The starting design was a 64-residue helical minibinder set against a largely helical patch of bacterial inosine-5'-monophosphate dehydrogenase. Nothing was measured experimentally; all structures and binding effects were computed.

Target sequence: MHVSEIMTRDVHLVTPNDSIRDVARQMAENDIGFLPVEDHDRLVGMVTDRDIVVRGVADGLDPQAKVRDVMTTDVKYCFEDEEVDDVARNMGDIQVRRLPVVNRDKRLVGIVSLADAAREQPAAAGTGLKGVTMPGGEHNQSERH

Starting binder: SPTEREKEETRQALRRILRAQGFAPADIEEVLRAFAKLGVSNILGAILLVYFTPQEIIAILRKR

The predicted pose of the binder on its target:
């Protein structure tokens, strides 16, 4: 079973040129704490509410500052043609609950969650859930501060 | 996670700051109630209060 068969395709995203104020609006409107950053149909980063606080607000950036100035460029992702059980295990290893899904051109095509994997691959998801629930879960996307 | 005491201290500090900026007490309380009701995180709430007025925050949250 490939990730493309279970991933969510309706993805909210922003561009490097969007303002951090507009990003904050989208996060609040959609009840999400992170957004993929796409440039010319390629995944180039992620921006989180923590990024905006730590790199935007704390540094006194104007609300019109660009996403590129606060975003994380070391993006973890998977390919849409990867096996769900392999991806679920990897998500546990890197302690994330959600992962951007790209095609071979690194264009964003979806988001996969560990919950989606659990419904389809219970054994692999069980291993992944142990990883994300262990102490030190800095990559646990469900945690908020 | 912040304790109930820490959460209340944060709300009181925000009330004080927003009142000093001239926002009406009723608008401040409406925003804080909406944050609690909708589960808006402290991080996102702080960002919203820095970048938006209480009226804009309520309009944003109504789109949920």
């Amino acid at each position: 079973m490939h990730v493309s068969e279970i991933m969510t395709r309706d993805v909210h995203l922003v561009t490097p040129n969007d303002s951090i104020r507009d990003v904050a609006r989208q996060m609040a409107e959609n009840d999400i704490g992170f957004l993929p950053v796409e440039d010319h149909d390629r995944l180039v980063g992620m921006v989180t509410d923590r990024d905006i606080v730590v790199r935007g607000v704390a540094d006194g950036l104007d609300p019109q500052a660009k996403v590129r100035d606060v975003m994380t460029t070391d993006v973890k992702y998977c390919f849409e043609d990867e096996e769900v059980d392999d991806v679920a295990r990897n998500m546990g290893d890197i302690q994330v609950r959600r992962l951007p899904v790209v095609n071979r051109d690194k264009r964003l095509v979806g988001i996969v969650s560990l919950a989606d994997a659990a419904r389809e691959q219970p054994a692999a998801a069980g291993t992944g859930l142990k990883g994300v629930t262990m102490p030190g879960g800095e990559h646990n996307q469900s945690e908020r501060h | 996670s912040p304790t109930e005491r820490e959460k209340e201290e944060t709300r009181q500090a925000l009330r004080r700051i927003l009142r000093a900026q001239g926002f009406a007490p009723a608008d401040i309380e409406e925003v804080l109630r909406a944050f609690a009701k909708l589960g808006v995180s402290n991080i996102l709430g702080a960002i919203l209060l820095v970048y938006f007025t209480p009226q804009e925050i309520i309009a944003i949250l109504r789109k949920r």

The binder's third helix laid I43, L44, I47 and L48 across target residues M27, A28, D49, I52 and V53, while its Y51 and the adjoining F52 met target R21. The fourth helix and tail ran past target R21, R25, E29 and D31. Each round altered the best design so far, called the template.

The first round made the swap Y51N. The tyrosine had touched target I20, R21, V57 and P63, its backbone hydrogen-bonding to R21. Grafting in asparagine greatly loosened the predicted grip. No reliable pose emerged, perhaps because a small polar group could not cover this mostly nonpolar site.

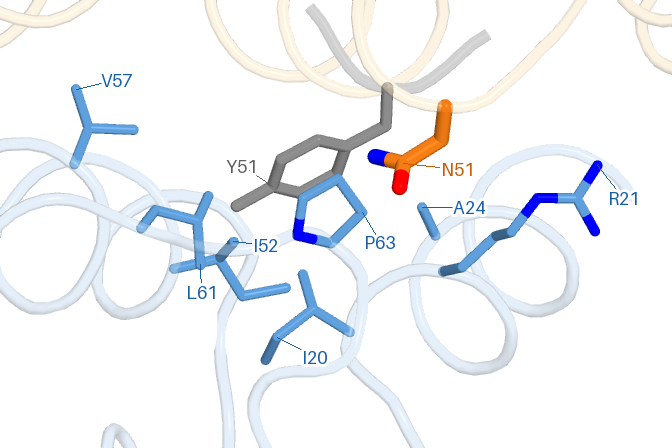
Y51N near target I20, R21, V57 and P63, with the old side chain gray, the new one orange and target residues blue. Each close-up shows one of several predicted models, with close polar atoms joined by dashes; only those that persist from model to model count as bonds in the text.

Round two paired S41Y with R64K. S41 had grazed target D49, while R64 had touched target E29, hydrogen-bonded to the A28 backbone and formed a salt bridge with D31. Introducing both sharply lowered predicted affinity and left the pose uncertain. Lysine lacks arginine's branched hydrogen-bonding group, but either swap could have been responsible.

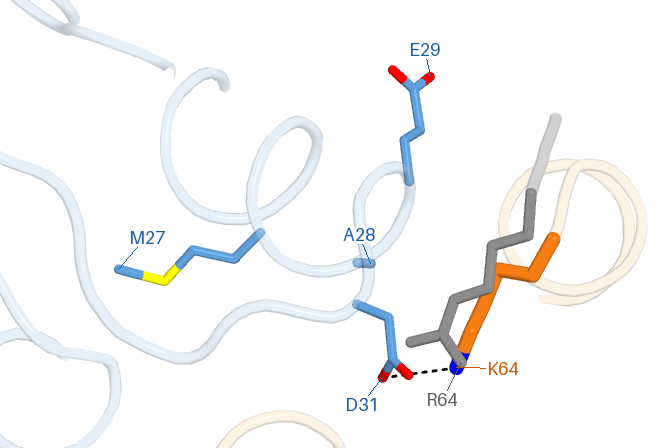
R64K beside target A28, E29 and D31.

Next, I60R replaced a fourth-helix isoleucine lying against target R25, A28 and E29. It made for a far worse predicted binder, with no dependable placement. Arginine probably sacrificed nonpolar packing and may have been repelled by target R25.

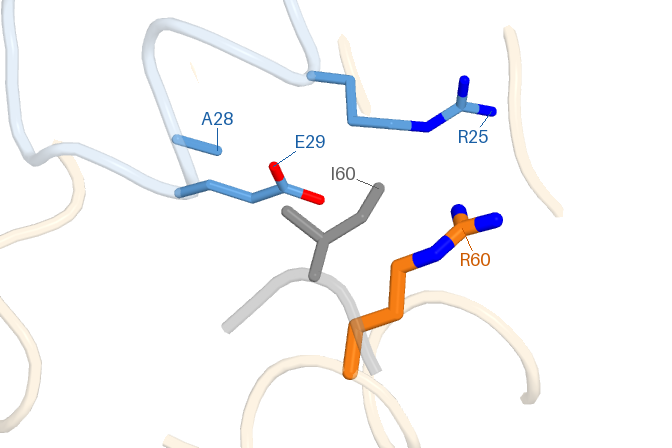
I60R among target R25, A28 and E29.

Round four combined N42A and L44M in the third helix. N42 had no lasting target contact, and L44 rested on target M27 and A28. The pair was a predicted gain for binding and became the template. M44 kept the same partners, and A42 had none. Flexible methionine may have fitted better, or alanine may have steadied the helix; their effects were not separated.

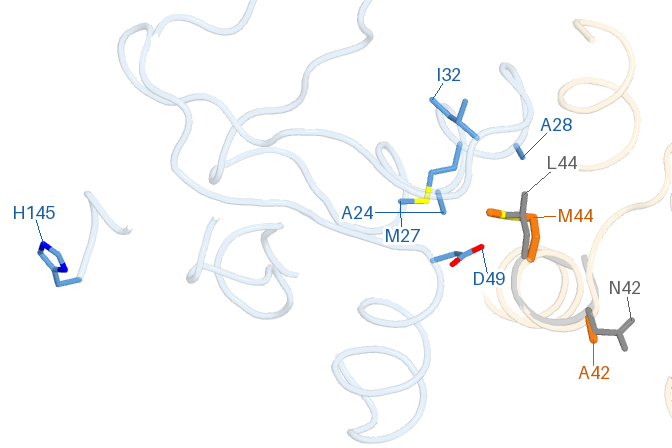
L44M and N42A with target A24, M27, A28 and D49.

M44V then replaced that methionine over target M27 and A28, rendering the binder less potent in the prediction. Valine touched target A28 and D49 but missed M27, and binder R64 lost its hydrogen bond to the target backbone. The short, branched side chain probably lacked reach.

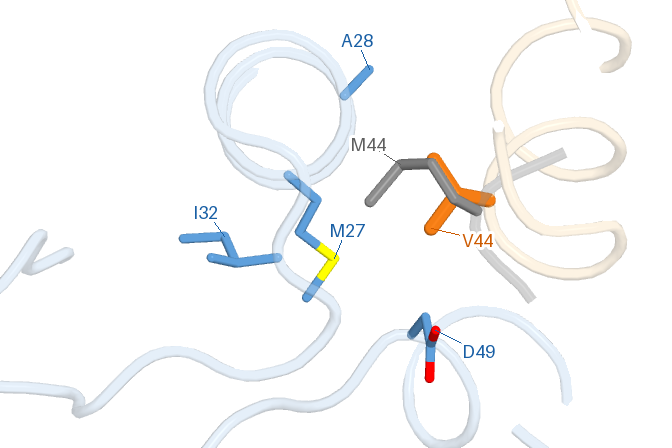
M44V near target M27, A28 and D49, with the old binder laid onto the new pose.

Round six tried A36E at a second-helix position without steady target contact. The modelled grip was essentially unchanged, and the swap was not kept. Glutamate found no partner either, which probably explained the tolerance.

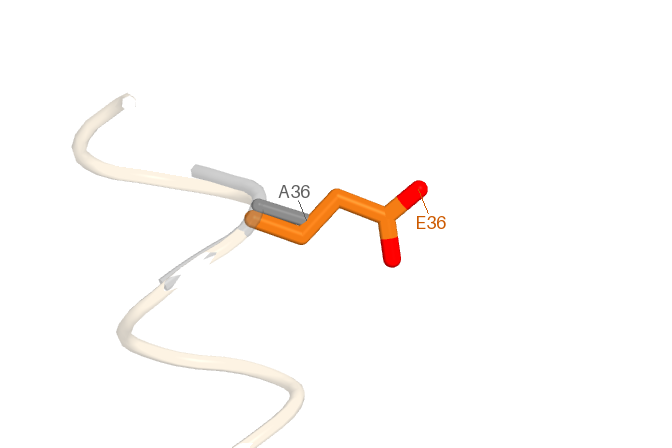
A36E, with no target residue close enough to draw.

I60Q returned to the isoleucine against target R25, A28 and E29. Introducing glutamine greatly lowered computed affinity. It still reached R25 and E29 but no longer A28. Since neutral glutamine and charged arginine both fared badly, the likely common cause was the loss of a snug nonpolar side chain.

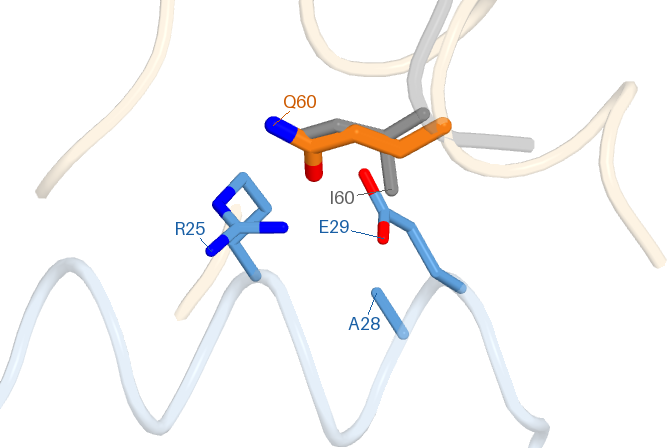
I60Q beside target R25, A28 and E29.

In round eight, A46V enlarged a third-helix residue that had no regular contact with the target. It made for a better predicted binder and joined the template. Valine only brushed target V57, but binder Y51 gained a hydrogen bond to the target L61 backbone, and binder F52 and R64 gained packing against target A24 and A28, respectively. Binder L48 slipped off A28. The benefit may have come from a resettling of the whole interface.

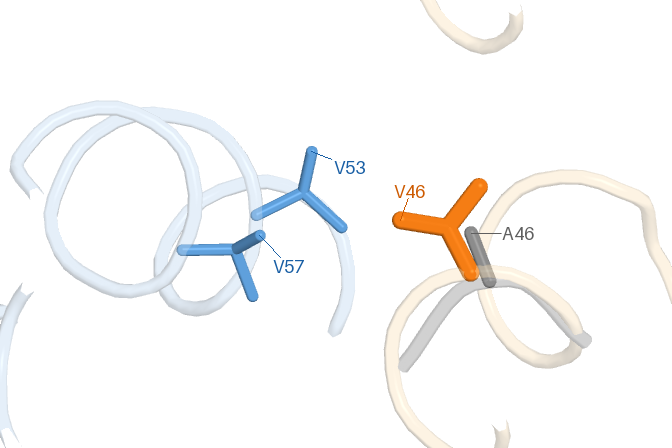
A46V near target V53 and V57.

L14H altered a first-helix leucine that skimmed target V53. As computed, it was a non-event for binding, and the template stood. Histidine made no steady contact, suggesting a peripheral position. Binder L48 regained target A28, while binder F52 left target A24 and R64 lost its hydrogen bond to the target backbone.

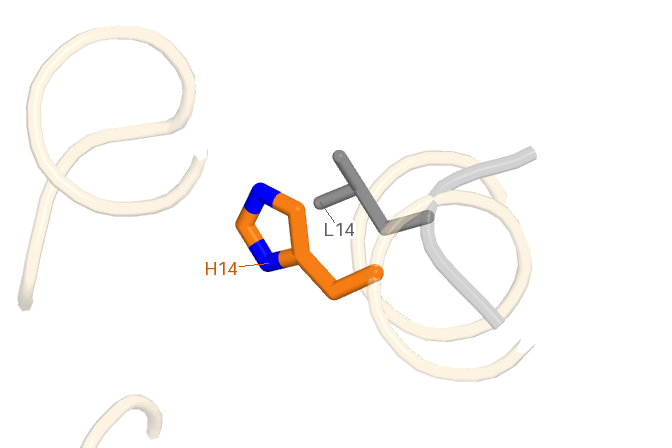
L14H, with the old binder laid onto the new pose and no target residue in range.

Round ten joined V50K to E56Q. V50 had leaned on target V57, and E56 had formed a salt bridge with target R21. Together the swaps left the binder less potent by prediction. Lysine still touched V57, and glutamine hydrogen-bonded to R21. Losing the charge pair, or placing a charge beside a nonpolar residue, could each have contributed.

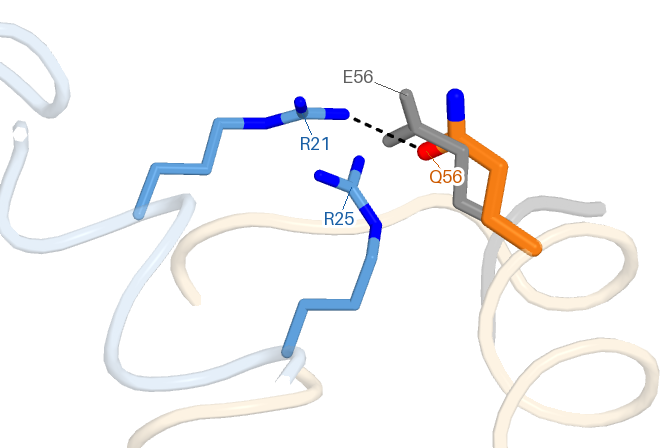
E56Q with target R21 and R25.

V50W and R64Y came next, replacing the valine on target V57 and the terminal arginine on target A28, E29 and D31. Grafting them onto the template severely loosened its predicted grip, and no trustworthy pose remained. Tyrosine could not preserve the salt bridge to D31, and tryptophan may have crowded its site, but neither was tested alone.

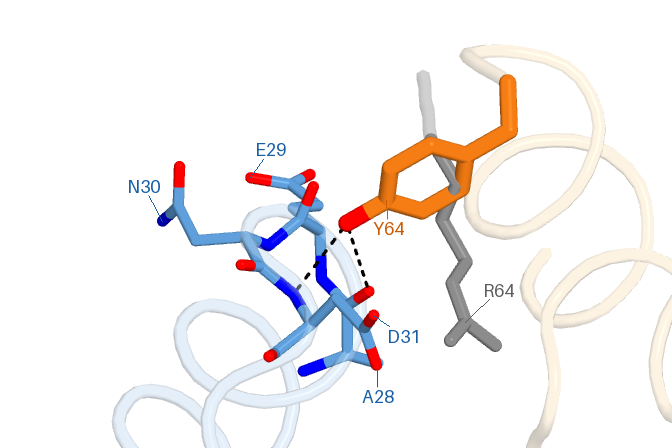
R64Y near target A28, E29, N30 and D31.

Round twelve tried Y51V. By then the tyrosine touched target I20, V57 and P63 and hydrogen-bonded to the backbones of V57 and L61. Introducing valine lowered predicted affinity. It kept the backbone bond to target R21 and touched R21 and P63, but lost I20, V57 and L61. Nonpolar character alone seemed no substitute for the long ring and its hydroxyl.

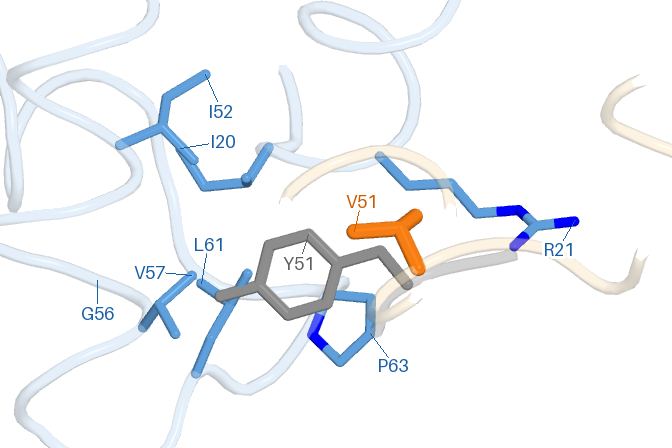
Y51V among target I20, R21, V57, L61 and P63.

Q55E changed a fourth-helix residue with no persistent target partner. It made for a practically unchanged binder in the prediction and was set aside. The glutamate stayed unengaged, suggesting that added negative charge offered little without a positive partner.

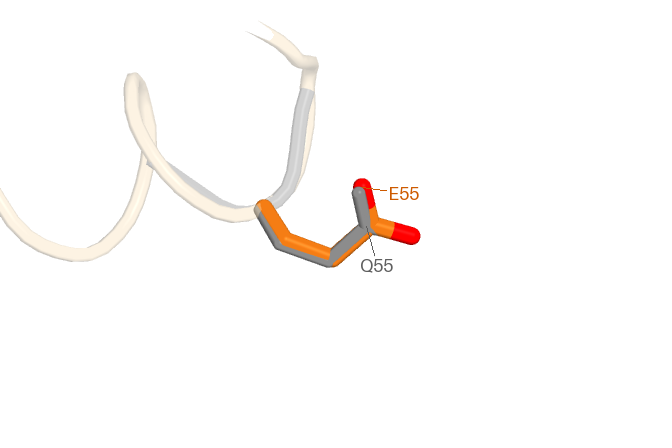
Q55E, with no target residue near enough to show.

Round fourteen coupled Q21M with Y51N. Binder Q21 had lightly touched target V57, while Y51 occupied the site around target I20 and P63. The combination was a predicted loss for binding. Methionine made no steady contact, and asparagine held only target R21 and P63, as valine had. New contacts from binder T10 to target R50 and binder I17 to target V57 did not compensate. Given round one, the missing tyrosine was the likelier cause.

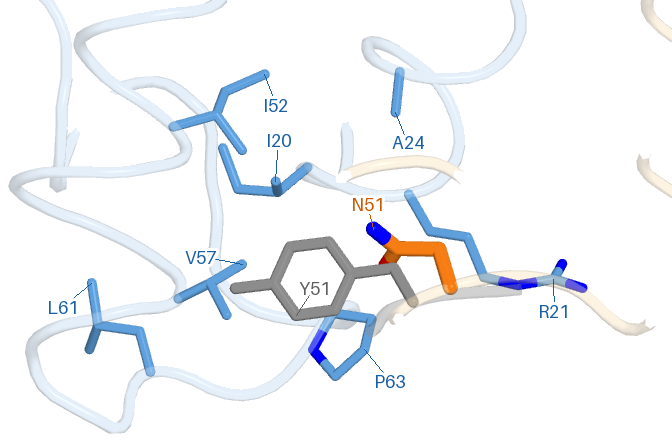
Y51N with target I20, R21, V57, L61 and P63.

E56Y replaced the glutamate paired with target R21. It rendered the binder far less potent by computation, with no credible pose. An uncharged ring presumably could not stand in for the salt bridge.

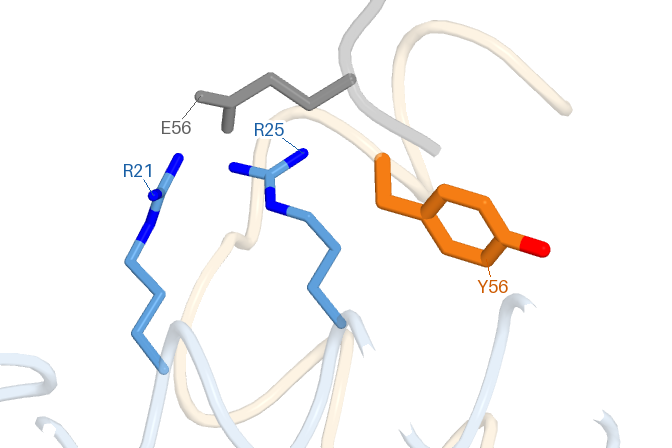
E56Y near target R21 and R25, with the variant laid onto the earlier design's pose.

E56W exchanged the same salt-bridging glutamate for a larger ring, and the predicted grip loosened. Tryptophan lay against target R21, while binder K63 came near the like charge of target R25. Bulk alone could not explain why tyrosine had fared worse, but every replacement at position 56 had removed the negative charge, the probable shared cost.

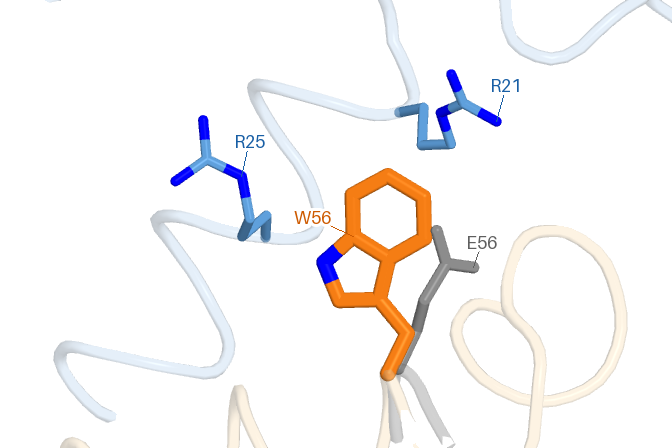
E56W beside target R21 and R25.

In round seventeen, L18G removed a first-helix side chain that had no stable target contact. Introducing glycine raised predicted affinity, and the swap entered the template. Glycine made no contact either. Binder L48 regained target A28, binder F52 lost target A24, and R64 gave up its hydrogen bond to the target backbone. These shifts did not explain the gain, since they had also occurred with L14H.

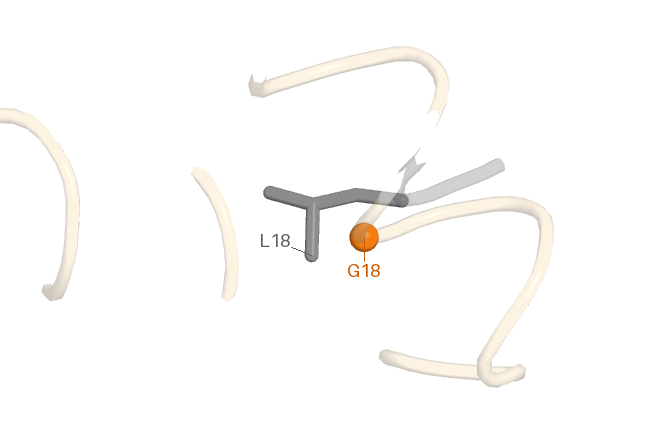
L18G, with the old binder laid onto the new pose and no target residue nearby.

Round eighteen combined L48V and F52T. L48 had rested on target A28, and F52 against target R21 and R25. The pair made for a far worse predicted binder. Both smaller residues merely grazed the target, and binder Y51 lost its backbone bond to R21, although binder I47 picked up target A24. Thinner packing was the likely cause, with neither swap's share isolated.

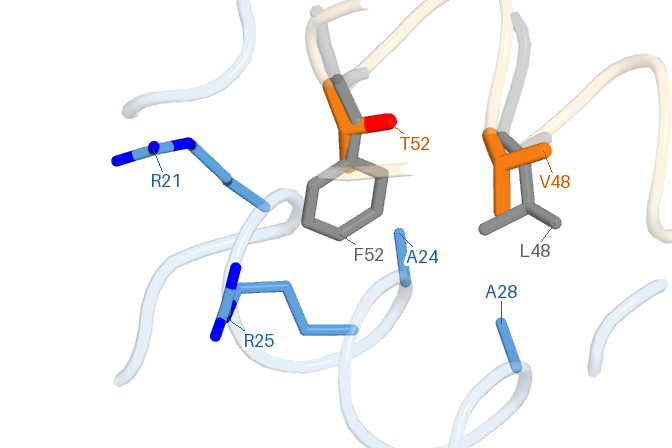
L48V and F52T near target R21, A24, R25 and A28, with the old binder laid onto the new pose.

The best design of the series carried N42A, L44M, A46V and L18G. It was predicted to bind far better than the start, and its interface was modelled with confidence.

Final binder: SPTEREKEETRQALRRIGRAQGFAPADIEEVLRAFAKLGVSAIMGVILLVYFTPQEIIAILRKR

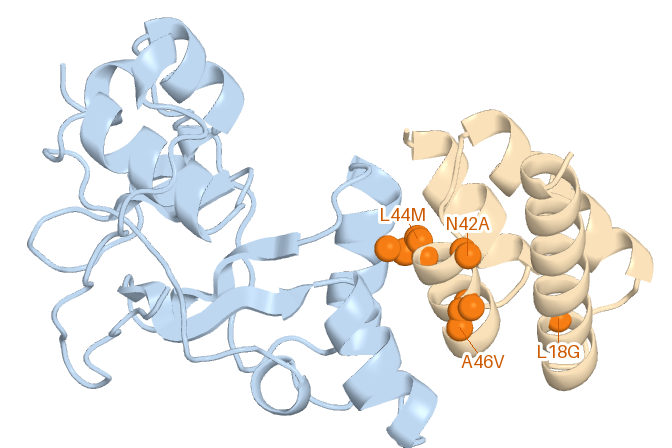
The final complex, with the target pale blue, the binder pale orange and side chains differing from the start as orange spheres.

For this target, the predictions favored a nonpolar binder face bordered by complementary charges. Binder I43, M44, I47, L48 and V50 covered the surface around target M27, A28, D49, I52, V53 and V57, with methionine preferred to valine at 44 and valine to alanine at neighboring 46. Position 51 did best with tyrosine, which offered both broad packing and hydrogen bonding, and position 60 with nonpolar isoleucine over target A28. Bulky side chains at 48 and 52 were favored, at least as a pair.

Around that face, the predictions favored an acid at binder position 56 opposite target R21, and the best design retained K63 and R64 opposite target E29 and D31, although neither was changed alone. They disfavored shrinking Y51, making position 60 polar or removing the charge at 56. Swaps away from the interface mostly mattered little, with L18G an unexplained exception.